# Fitting an antibody to the surface of a thioredoxin

How do you grip a protein surface built largely from loops? Our site, on thioredoxin from Myroides, mixes a tryptophan, an arginine and several aliphatic side chains with exposed stretches of backbone. A binder has to cover the greasy parts while offering hydrogen bonds to the polar groups it takes away from water.

Here is the target: MNITEILNQAEKPVLLQFFAEWCGPCKMLTRIIDESVEEVTQHVELKRIDVDQEPALSAQFQIRAVPTMVLVNKAGEVLWKHTGIMEIRDLITQISK

And here is the starting antibody Fv: VH: EVQLVQSGAEVKKPGSSVKVSCKASGYTFTDYSISWVRQAPGQGLEWMGVIFLYSDSTNYAQKFQGRVTITADESTSTAYMELSSLRSEDTAVYYCARQRRPYSDAFAYWGQGTLVTVSS VL: NFMLTQPHSVSESPGKTVTISCTRSSGNIGYFGVQWYQQRPGSAPTTVIYENSKRPSGVPDRFSGSIDSSSNSASLTISGLKTEDEADYYCQSAGEDSIDWVFGGGTKLTVL

This is the structural model for those sequences.
């Protein structure tokens, strides 16, 4: 995945969702987000990153555990980072700021 | 198979430092995190900190911030925990523990423990 | 910052079932995964449950784990109790940012 091209082409901040296929809480977070995906994508461009397939990108963002979400602006600045599941209302609050 | 072998017991005076080693074998050392957990006599387990070898970072429990340093030597597959300014309440068995999988919060393998006795 | 609270001790007869609770003081317990460790006297801990309910290879299926979001708690259930199950049991979970690993205070299981 080429994160630099994604950021250059993005019209809104990018929400990176780091996950693994074996990770139960990751599946729960995915379900939470998918149930409100229209509202989420009003605020961000959503990109899901498999840490087992993208080790270099995961290291770039200093991912320590999954699930982890990282909000990045078009300039590549990390605006917000959260590890673990989050309730959808809290997520919307964070990404709508 | 996966093994974590720790250095031997130590007796220390208050105010000194101790450095406990944890030699890993049976897996790719840099793919996993190593945590340090201690247990005072008759007490429970207490997490002290972690080194994430795959992200080149460390994190310490607030209680130990400023007194604990966790390092690793990749060439020997050995993690280290150094605790400074020792007090009698630091008397405990110190364990290293390896993460179950990369990026997991669970431990799967534990070292045998190292007794550190701090006596005046 | 959060705490995991366990009963100090539990006891039950061989062949019976015991449940050990682990209550999280803040944050949703279902969001971070709960691990359970067994520690026999003089030994290092061993993992009996990870990610709420999964068993490592070699752990008997009479060990089970669950969570209850309404009470913000996790449970370790041991059925068909054997005398070798007598040990200390610790729950463990992580906080936000994956930087606050926390153990419960531990539960001494006595099999009488």
């Amino acid at each position: 995945m080429n994160i630099t091209e994604i950021l250059n082409q993005a019209e809104k901040p990018v929400l990176l969702q780091f996950f693994a296929e074996w990770c139960g809480p990751c599946k729960m977070l995915t379900r939470i987000i998918d149930e409100s995906v229209e509202e989420v994508t009003q605020h961000v461009e959503l990109k899901r990153i498999d840490v087992d397939q993208e080790p270099a990108l995961s290291a770039q963002f200093q991912i320590r555990a999954v699930p982890t979400m990282v909000l990045v602006n078009k300039a590549g600045e990390v605006l917000w980072k959260h590890t673990g599941i989050m309730e959808i209302r809290d997520l919307i609050t964070q990404i709508s700021k | 198979e996966v093994q974590l072998v720790q250095s031997g017991a130590e007796v220390k005076k208050p105010g000194s430092s101790v450095k406990v080693s944890c030699k890993a074998s049976g897996y790719t050392f840099t793919d996993y995190s190593i945590s340090w957990v201690r247990q005072a006599p008759g007490q429970g387990l207490e997490w002290m900190g972690v080194i994430f070898l795959y992200s080149d970072s460390t994190n310490y429990a607030q209680k130990f911030q400023g007194r604990v340093t966790i390092t690793a030597d990749e060439s020997t597959s050995t993690a280290y925990m150094e605790l400074s300014s020792l007090r009698s309440e630091d008397t405990a068995v110190y364990y290293c523990a390896r993460q179950r999988r990369p990026y997991s919060d669970a431990f799967a393998y534990w070292g045998q423990g190292t007794l550190v006795t701090v006596s005046s | 910052n959060f705490m995991l609270t366990q009963p100090h001790s539990v006891s039950e007869s061989p062949g019976k079932t015991v449940t050990i609770s682990c209550t999280r003081s803040s944050g949703n317990i279902g969001y971070f995964g709960v691990q359970w460790y067994q520690q026999r006297p003089g030994s290092a801990p061993t993992t009996v449950i990870y990610e709420n309910s999964k068993r490592p290879s070699g752990v008997p299926d009479r060990f089970s784990g669950s969570i209850d979001s309404s009470s913000n708690s996790a449970s370790l259930t041991i059925s068909g109790l054997k005398t070798e199950d007598e040990a200390d049991y610790y729950c463990q979970s992580a906080g936000e940012d994956s930087i606050d690993w926390v153990f419960g205070g531990g539960t001494k299981l006595t099999v009488l």

Numbering runs sequentially along each chain and follows no antibody scheme. Every structure here is modeled, so read each effect on binding as a prediction, not a measurement.

At the start, heavy-chain Tyr103 lies against target Val51 and the stretch from Ile63 to Val66. Heavy-chain Phe52, Tyr54 and Ser57 gather around target Arg64, while heavy-chain Arg101 and Ser104 meet target Trp22. The light chain reaches target His82, Gly84 and Ile85. Each round modifies the best design so far, the incumbent, and is judged against it.

## Round 1: heavy-chain Trp103

We begin with tryptophan in place of heavy-chain Tyr103, and predicted affinity is lower. Besides its broad packing, the tyrosine forms a backbone-to-backbone hydrogen bond with target Val66. The variant has no reliable placement, so we can only infer that the larger ring fits this space poorly.

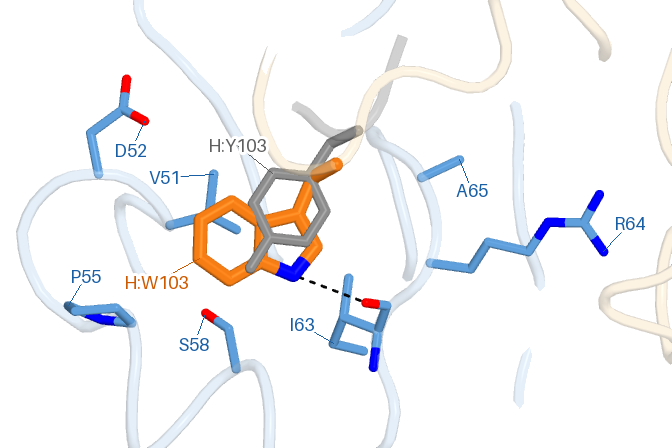
Tryptophan (orange) in place of heavy-chain Tyr103 (gray), with target residues including Val51, Ile63 and Arg64 in blue. In every panel, a dashed line is a polar contact in that particular model; the discussion ignores those that don't recur across predictions.

## Round 2: heavy-chain Ala57, Ser101 and Phe104

The heavy chain now takes alanine in place of Ser57, serine in place of Arg101 and phenylalanine in place of Ser104. Computed binding goes down sharply. In the incumbent, Ser57 hydrogen-bonds to target Arg64 and the other two rest against target Trp22. The new contacts are uncertain, and either patch could be responsible.

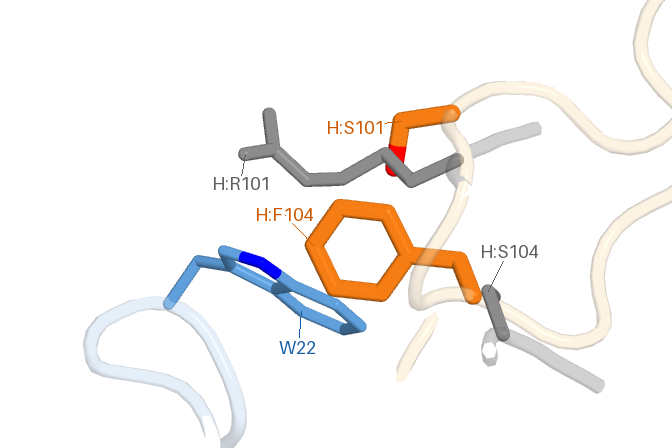
Heavy-chain Phe104 and Ser101, overlaid on the incumbent's pose beside target Trp22.

## Round 3: heavy-chain Gln58 and Leu103, light-chain Gln98

Glutamine in place of heavy-chain Thr58, leucine in place of heavy-chain Tyr103 and glutamine in place of light-chain Ser98 are together predicted to be very damaging. Thr58 only grazes target Arg64, and Ser98 has no regular partner. Suspicion therefore falls on the lost aromatic ring, though we have no dependable model of the variant.

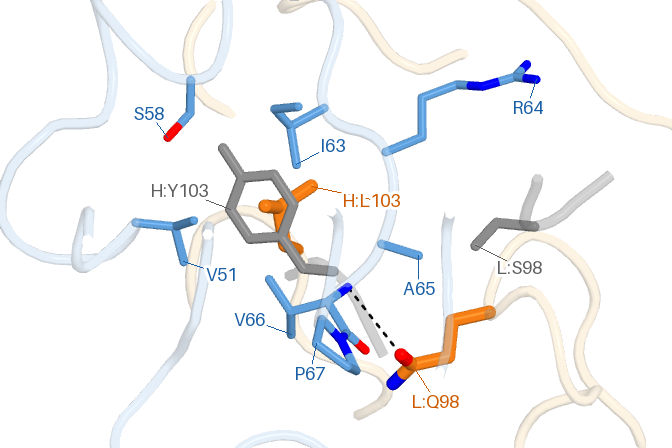
Heavy-chain Leu103 and light-chain Gln98, with target Val51 and Ile63 through Pro67.

## Round 4: heavy-chain Phe54

With phenylalanine in place of heavy-chain Tyr54, predicted affinity is far lower. The tyrosine leans on target Arg64 and hydrogen-bonds to its backbone. Phenylalanine keeps the ring and drops only the hydroxyl, so although its placement is unresolved, that hydrogen bond is probably important.

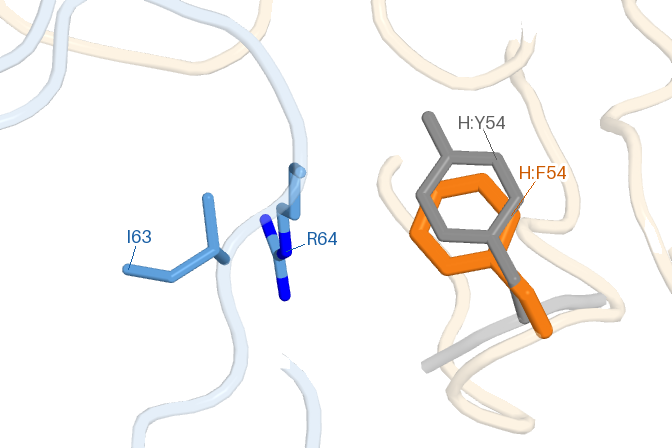
Heavy-chain Phe54, overlaid on the incumbent's pose near target Ile63 and Arg64.

## Round 5: heavy-chain Arg103 and Glu104, light-chain Thr98

Next come arginine in place of heavy-chain Tyr103, glutamate in place of heavy-chain Ser104 and threonine in place of light-chain Ser98. The result is far inferior by the score, and its geometry is unclear. Two charges replace neutral residues that cover target Val51, Ile63 and Trp22, and burying charge there is plausibly costly.

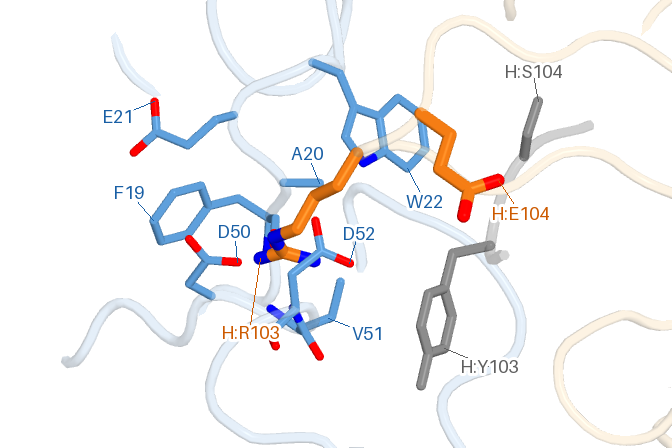
Heavy-chain Arg103 and Glu104, overlaid on the incumbent's pose near target Trp22, Asp50 and Val51.

## Round 6: heavy-chain Asn52 and Val101, light-chain Pro96

Consider asparagine in place of heavy-chain Phe52, valine in place of heavy-chain Arg101 and proline in place of light-chain Glu96. This set is expected to hurt badly. The original residues touch target Arg64, Trp22 and His82, respectively. With all those patches altered and no trustworthy pose, we cannot divide the blame.

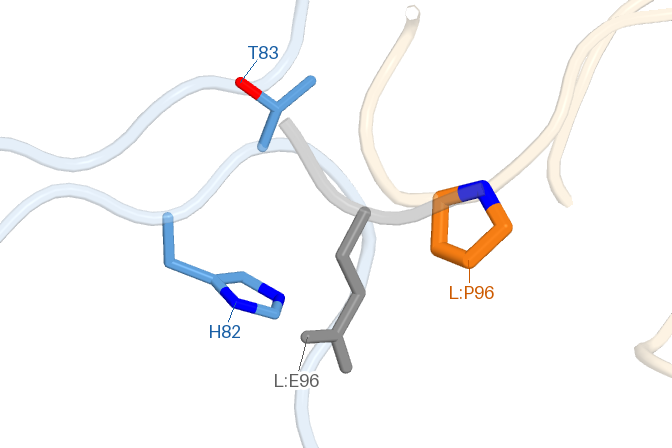
Proline in place of light-chain Glu96, beside target His82 and Thr83.

## Round 7: heavy-chain Asp57 and Ile101, light-chain Phe98

With aspartate in place of heavy-chain Ser57, isoleucine in place of heavy-chain Arg101 and phenylalanine in place of light-chain Ser98, computed binding goes down steeply. You might imagine aspartate turning the serine's hydrogen bond to target Arg64 into a salt bridge, but no reliable structure supports that. Altered packing at target Trp22, or the added ring, could outweigh any gain.

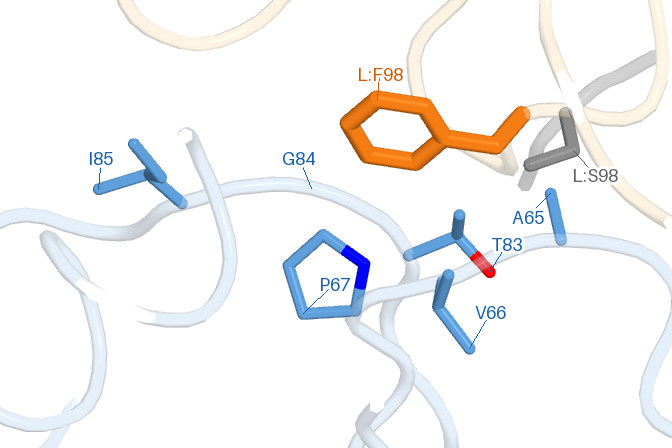
Light-chain Phe98, overlaid on the incumbent's pose near target Ala65, Pro67 and Thr83.

## Round 8: heavy-chain Ala55, light-chain Gly31 and Leu99

Now take alanine in place of heavy-chain Ser55, glycine in place of light-chain Tyr31 and leucine in place of light-chain Ile99. Predicted affinity is higher, and all three enter the new incumbent.

Alanine keeps the serine's contact with target Gln62. Glycine gives up the tyrosine's packing against target Ile85, merely brushing it and target Pro25 and Met28. Leucine touches target Arg64 more lightly than isoleucine does. These thinner contacts do not explain the gain, and no single substitution can claim it.

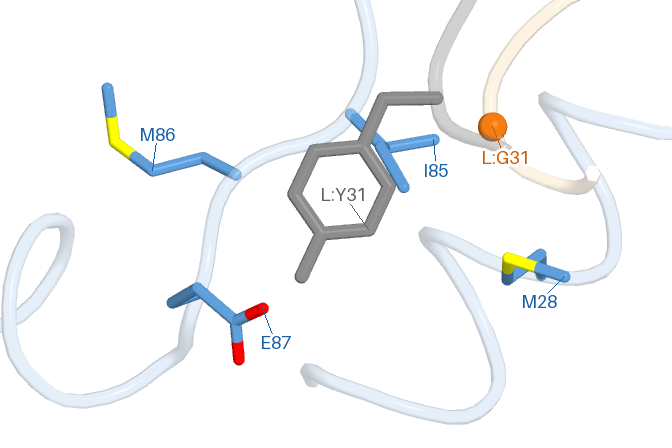
Glycine in place of light-chain Tyr31, near target Met28 and Ile85.

## Round 9: heavy-chain Ala54 and Tyr102, light-chain Phe31

Alanine in place of heavy-chain Tyr54, tyrosine in place of heavy-chain Pro102 and phenylalanine in place of light-chain Gly31 are predicted to be severely damaging. Pro102 and Gly31 make only glancing contacts, whereas Tyr54 holds target Arg64 by ring and hydrogen bond. The variant's pose is uncertain, but round 4 suggests that losing this tyrosine could suffice.

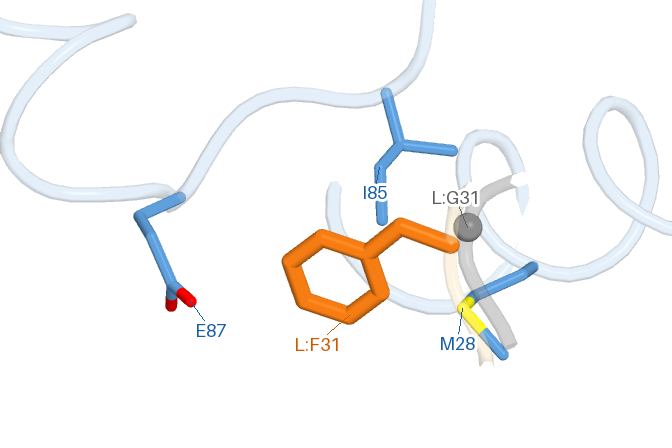
Light-chain Phe31, overlaid on the incumbent's pose near target Met28, Ile85 and Glu87.

## Round 10: heavy-chain Asp52

Put aspartate in place of heavy-chain Phe52, and computed binding goes down a long way. The phenyl ring lies against target Arg64, while the aspartate variant cannot be placed with confidence. Arginine offers a flat face and a hydrocarbon stem as well as a charge, and here a covering ring seems to suit it better than a short acid.

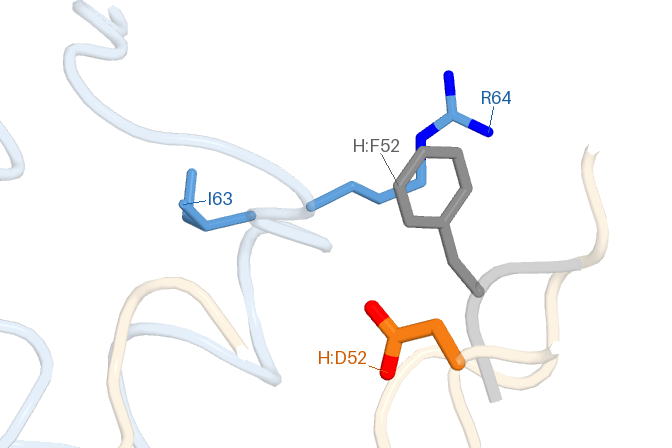
Aspartate in place of heavy-chain Phe52, with target Ile63 and Arg64.

## Round 11: heavy-chain Tyr101, light-chain Met32 and Ser97

Tyrosine in place of heavy-chain Arg101, methionine in place of light-chain Phe32 and serine in place of light-chain Asp97 give a design far inferior by the score. In the incumbent, Arg101 meets target Trp22, Phe32 covers target Gly84, and Asp97 hydrogen-bonds to the backbone of target Thr83. We cannot tell which contacts survive.

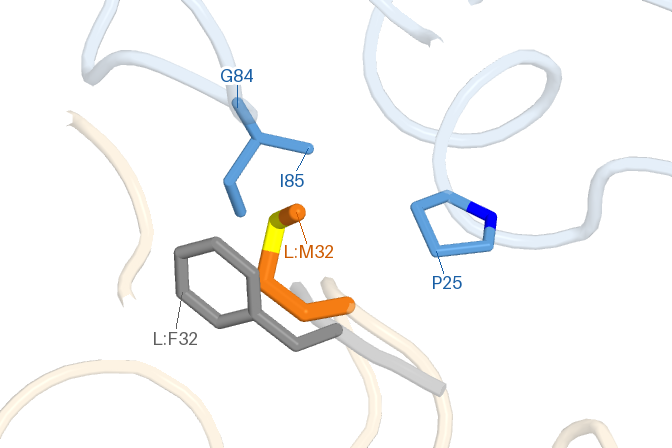
Light-chain Met32, overlaid on the incumbent's pose near target Pro25, Gly84 and Ile85.

## Round 12: heavy-chain Tyr105

With tyrosine in place of heavy-chain Asp105, computed binding goes up sharply. The aspartate has no lasting target contact, whereas the tyrosine settles against target Ala65 and hydrogen-bonds to the backbone of target Val66. Its longer reach apparently supplies both nonpolar cover and a polar partner. Light-chain Lys54 loses its hydrogen bond to the backbone of target Trp22, but the trade is favorable, and Tyr105 is carried forward.

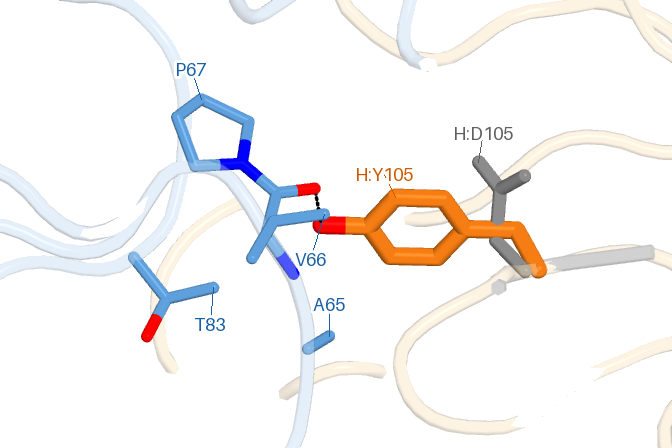
Tyrosine in place of heavy-chain Asp105, with target Ala65, Val66, Pro67 and Thr83.

## Round 13: heavy-chain Tyr52, Phe54 and Val58

The heavy chain receives tyrosine in place of Phe52, phenylalanine in place of Tyr54 and valine in place of Thr58. Predicted affinity is much lower, with no settled pose. All three positions border target Arg64. In this combination, a hydroxyl added at 52 apparently cannot make up for the one removed at 54.

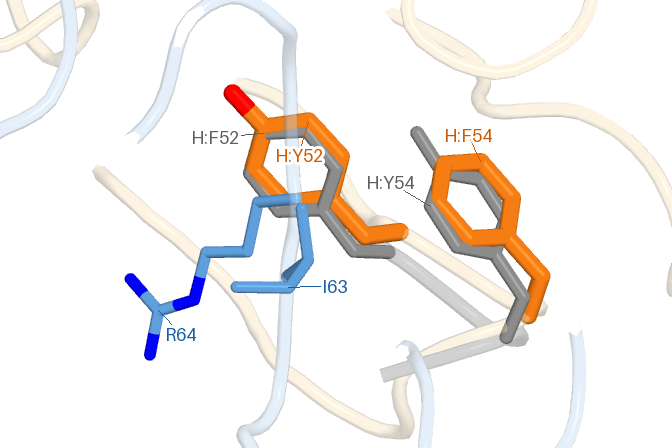
Heavy-chain Tyr52 and Phe54, beside target Ile63 and Arg64.

## Round 14: light-chain Asn32, Gln97 and Thr99

The light chain receives asparagine in place of Phe32, glutamine in place of Asp97 and threonine in place of Leu99. Together they are expected to hurt greatly.

Asparagine trades ring packing at target Gly84 for a hydrogen bond to its backbone. Asp97 by now hydrogen-bonds to target His82 as well as the Thr83 backbone, whereas glutamine only skims target Lys81 and His82. Leu99 now rests against target Arg64 and Thr83, and threonine keeps just the former. Heavy-chain Tyr103 regains contact with target Arg64, but the losses along the target's strand seem to dominate.

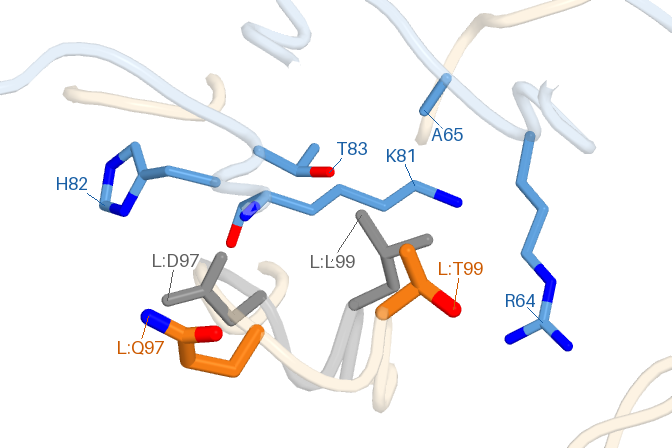
Light-chain Gln97 and Thr99, with target Arg64, His82 and Thr83.

## Round 15: light-chain Leu97

Leucine in place of light-chain Asp97, alone, is predicted to be highly damaging. Its side chain is of broadly similar shape but cannot hydrogen-bond to target His82 or Thr83. We lack a firm structure, yet the result suggests that the aspartate's polar contacts matter.

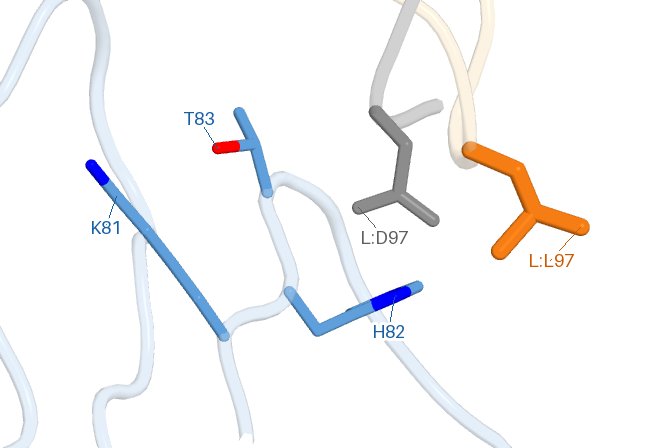
Light-chain Leu97, overlaid on the incumbent's pose near target Lys81, His82 and Thr83.

## Round 16: heavy-chain Asn57 and Gly101, light-chain Arg31

Here we have asparagine in place of heavy-chain Ser57, glycine in place of heavy-chain Arg101 and arginine in place of light-chain Gly31. Predicted affinity is far lower. Ser57 and Gly31 scarcely reach the target in the incumbent, while Arg101 lies against target Trp22. Uncovering that tryptophan or crowding target Ile85 might be the cause, but the new arrangement is uncertain.

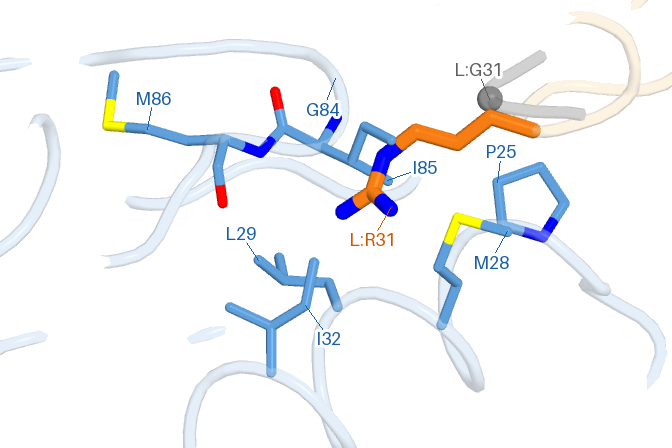
Light-chain Arg31, overlaid on the incumbent's pose near target Pro25, Met28 and Ile85.

## Round 17: light-chain Ser52

Serine in place of light-chain Asn52 is superior by the score and is kept. Neither residue makes a persistent target contact, but nearby light-chain Lys54 recovers its hydrogen bond to the backbone of target Trp22. The benefit may be indirect, through a small adjustment of the loop.

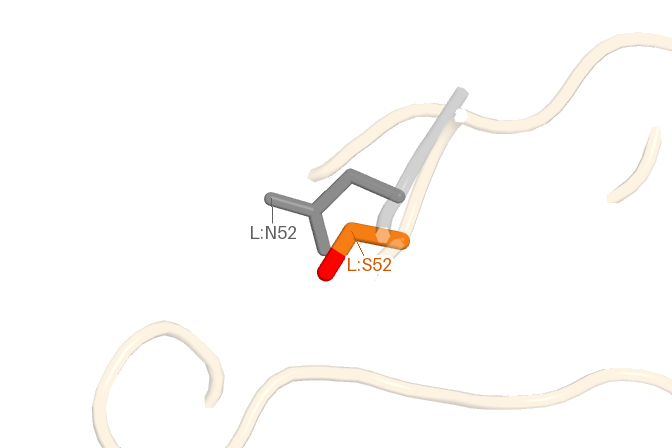
Serine in place of light-chain Asn52, with no target residue close enough to draw.

## What this target wants

The best design overall is: VH: EVQLVQSGAEVKKPGSSVKVSCKASGYTFTDYSISWVRQAPGQGLEWMGVIFLYADSTNYAQKFQGRVTITADESTSTAYMELSSLRSEDTAVYYCARQRRPYSYAFAYWGQGTLVTVSS VL: NFMLTQPHSVSESPGKTVTISCTRSSGNIGGFGVQWYQQRPGSAPTTVIYESSKRPSGVPDRFSGSIDSSSNSASLTISGLKTEDEADYYCQSAGEDSLDWVFGGGTKLTVL

It carries heavy-chain Ala55 and Tyr105 with light-chain Gly31, Ser52 and Leu99. Its interface is modeled with confidence, and its predicted affinity is far higher than at the start.

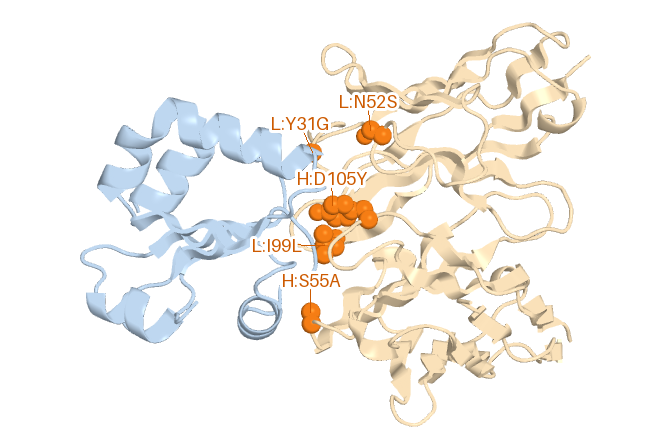
The final complex, with the target pale blue, the binder pale orange and the substituted side chains as orange spheres.

The predictions favor aromatic cover paired with hydrogen bonds to the target's backbone. On the heavy chain, that means Phe52 and Tyr54, hydroxyl included, around target Arg64, with Tyr103 and Tyr105 along target Ala65 and Val66. On the light chain, they favor the short, polar Asp97 at the target's His82 and Thr83 strand.

The evidence is softer for keeping heavy-chain Arg101 and Ser104 against target Trp22, light-chain Phe32 over target Gly84, and light-chain Leu99 by target Arg64 and Thr83, since these positions change only in combinations. The same caution applies to the small residues at heavy-chain 55 and light-chain 31.

The predictions argue against an acid at heavy-chain 52, a missing hydroxyl at 54, a larger ring at 103, and leucine at light-chain 97. They favor preserving those anchors and finding gains at positions not yet in contact, as with a tyrosine that reaches the target's backbone or a serine that may help a neighbor do so.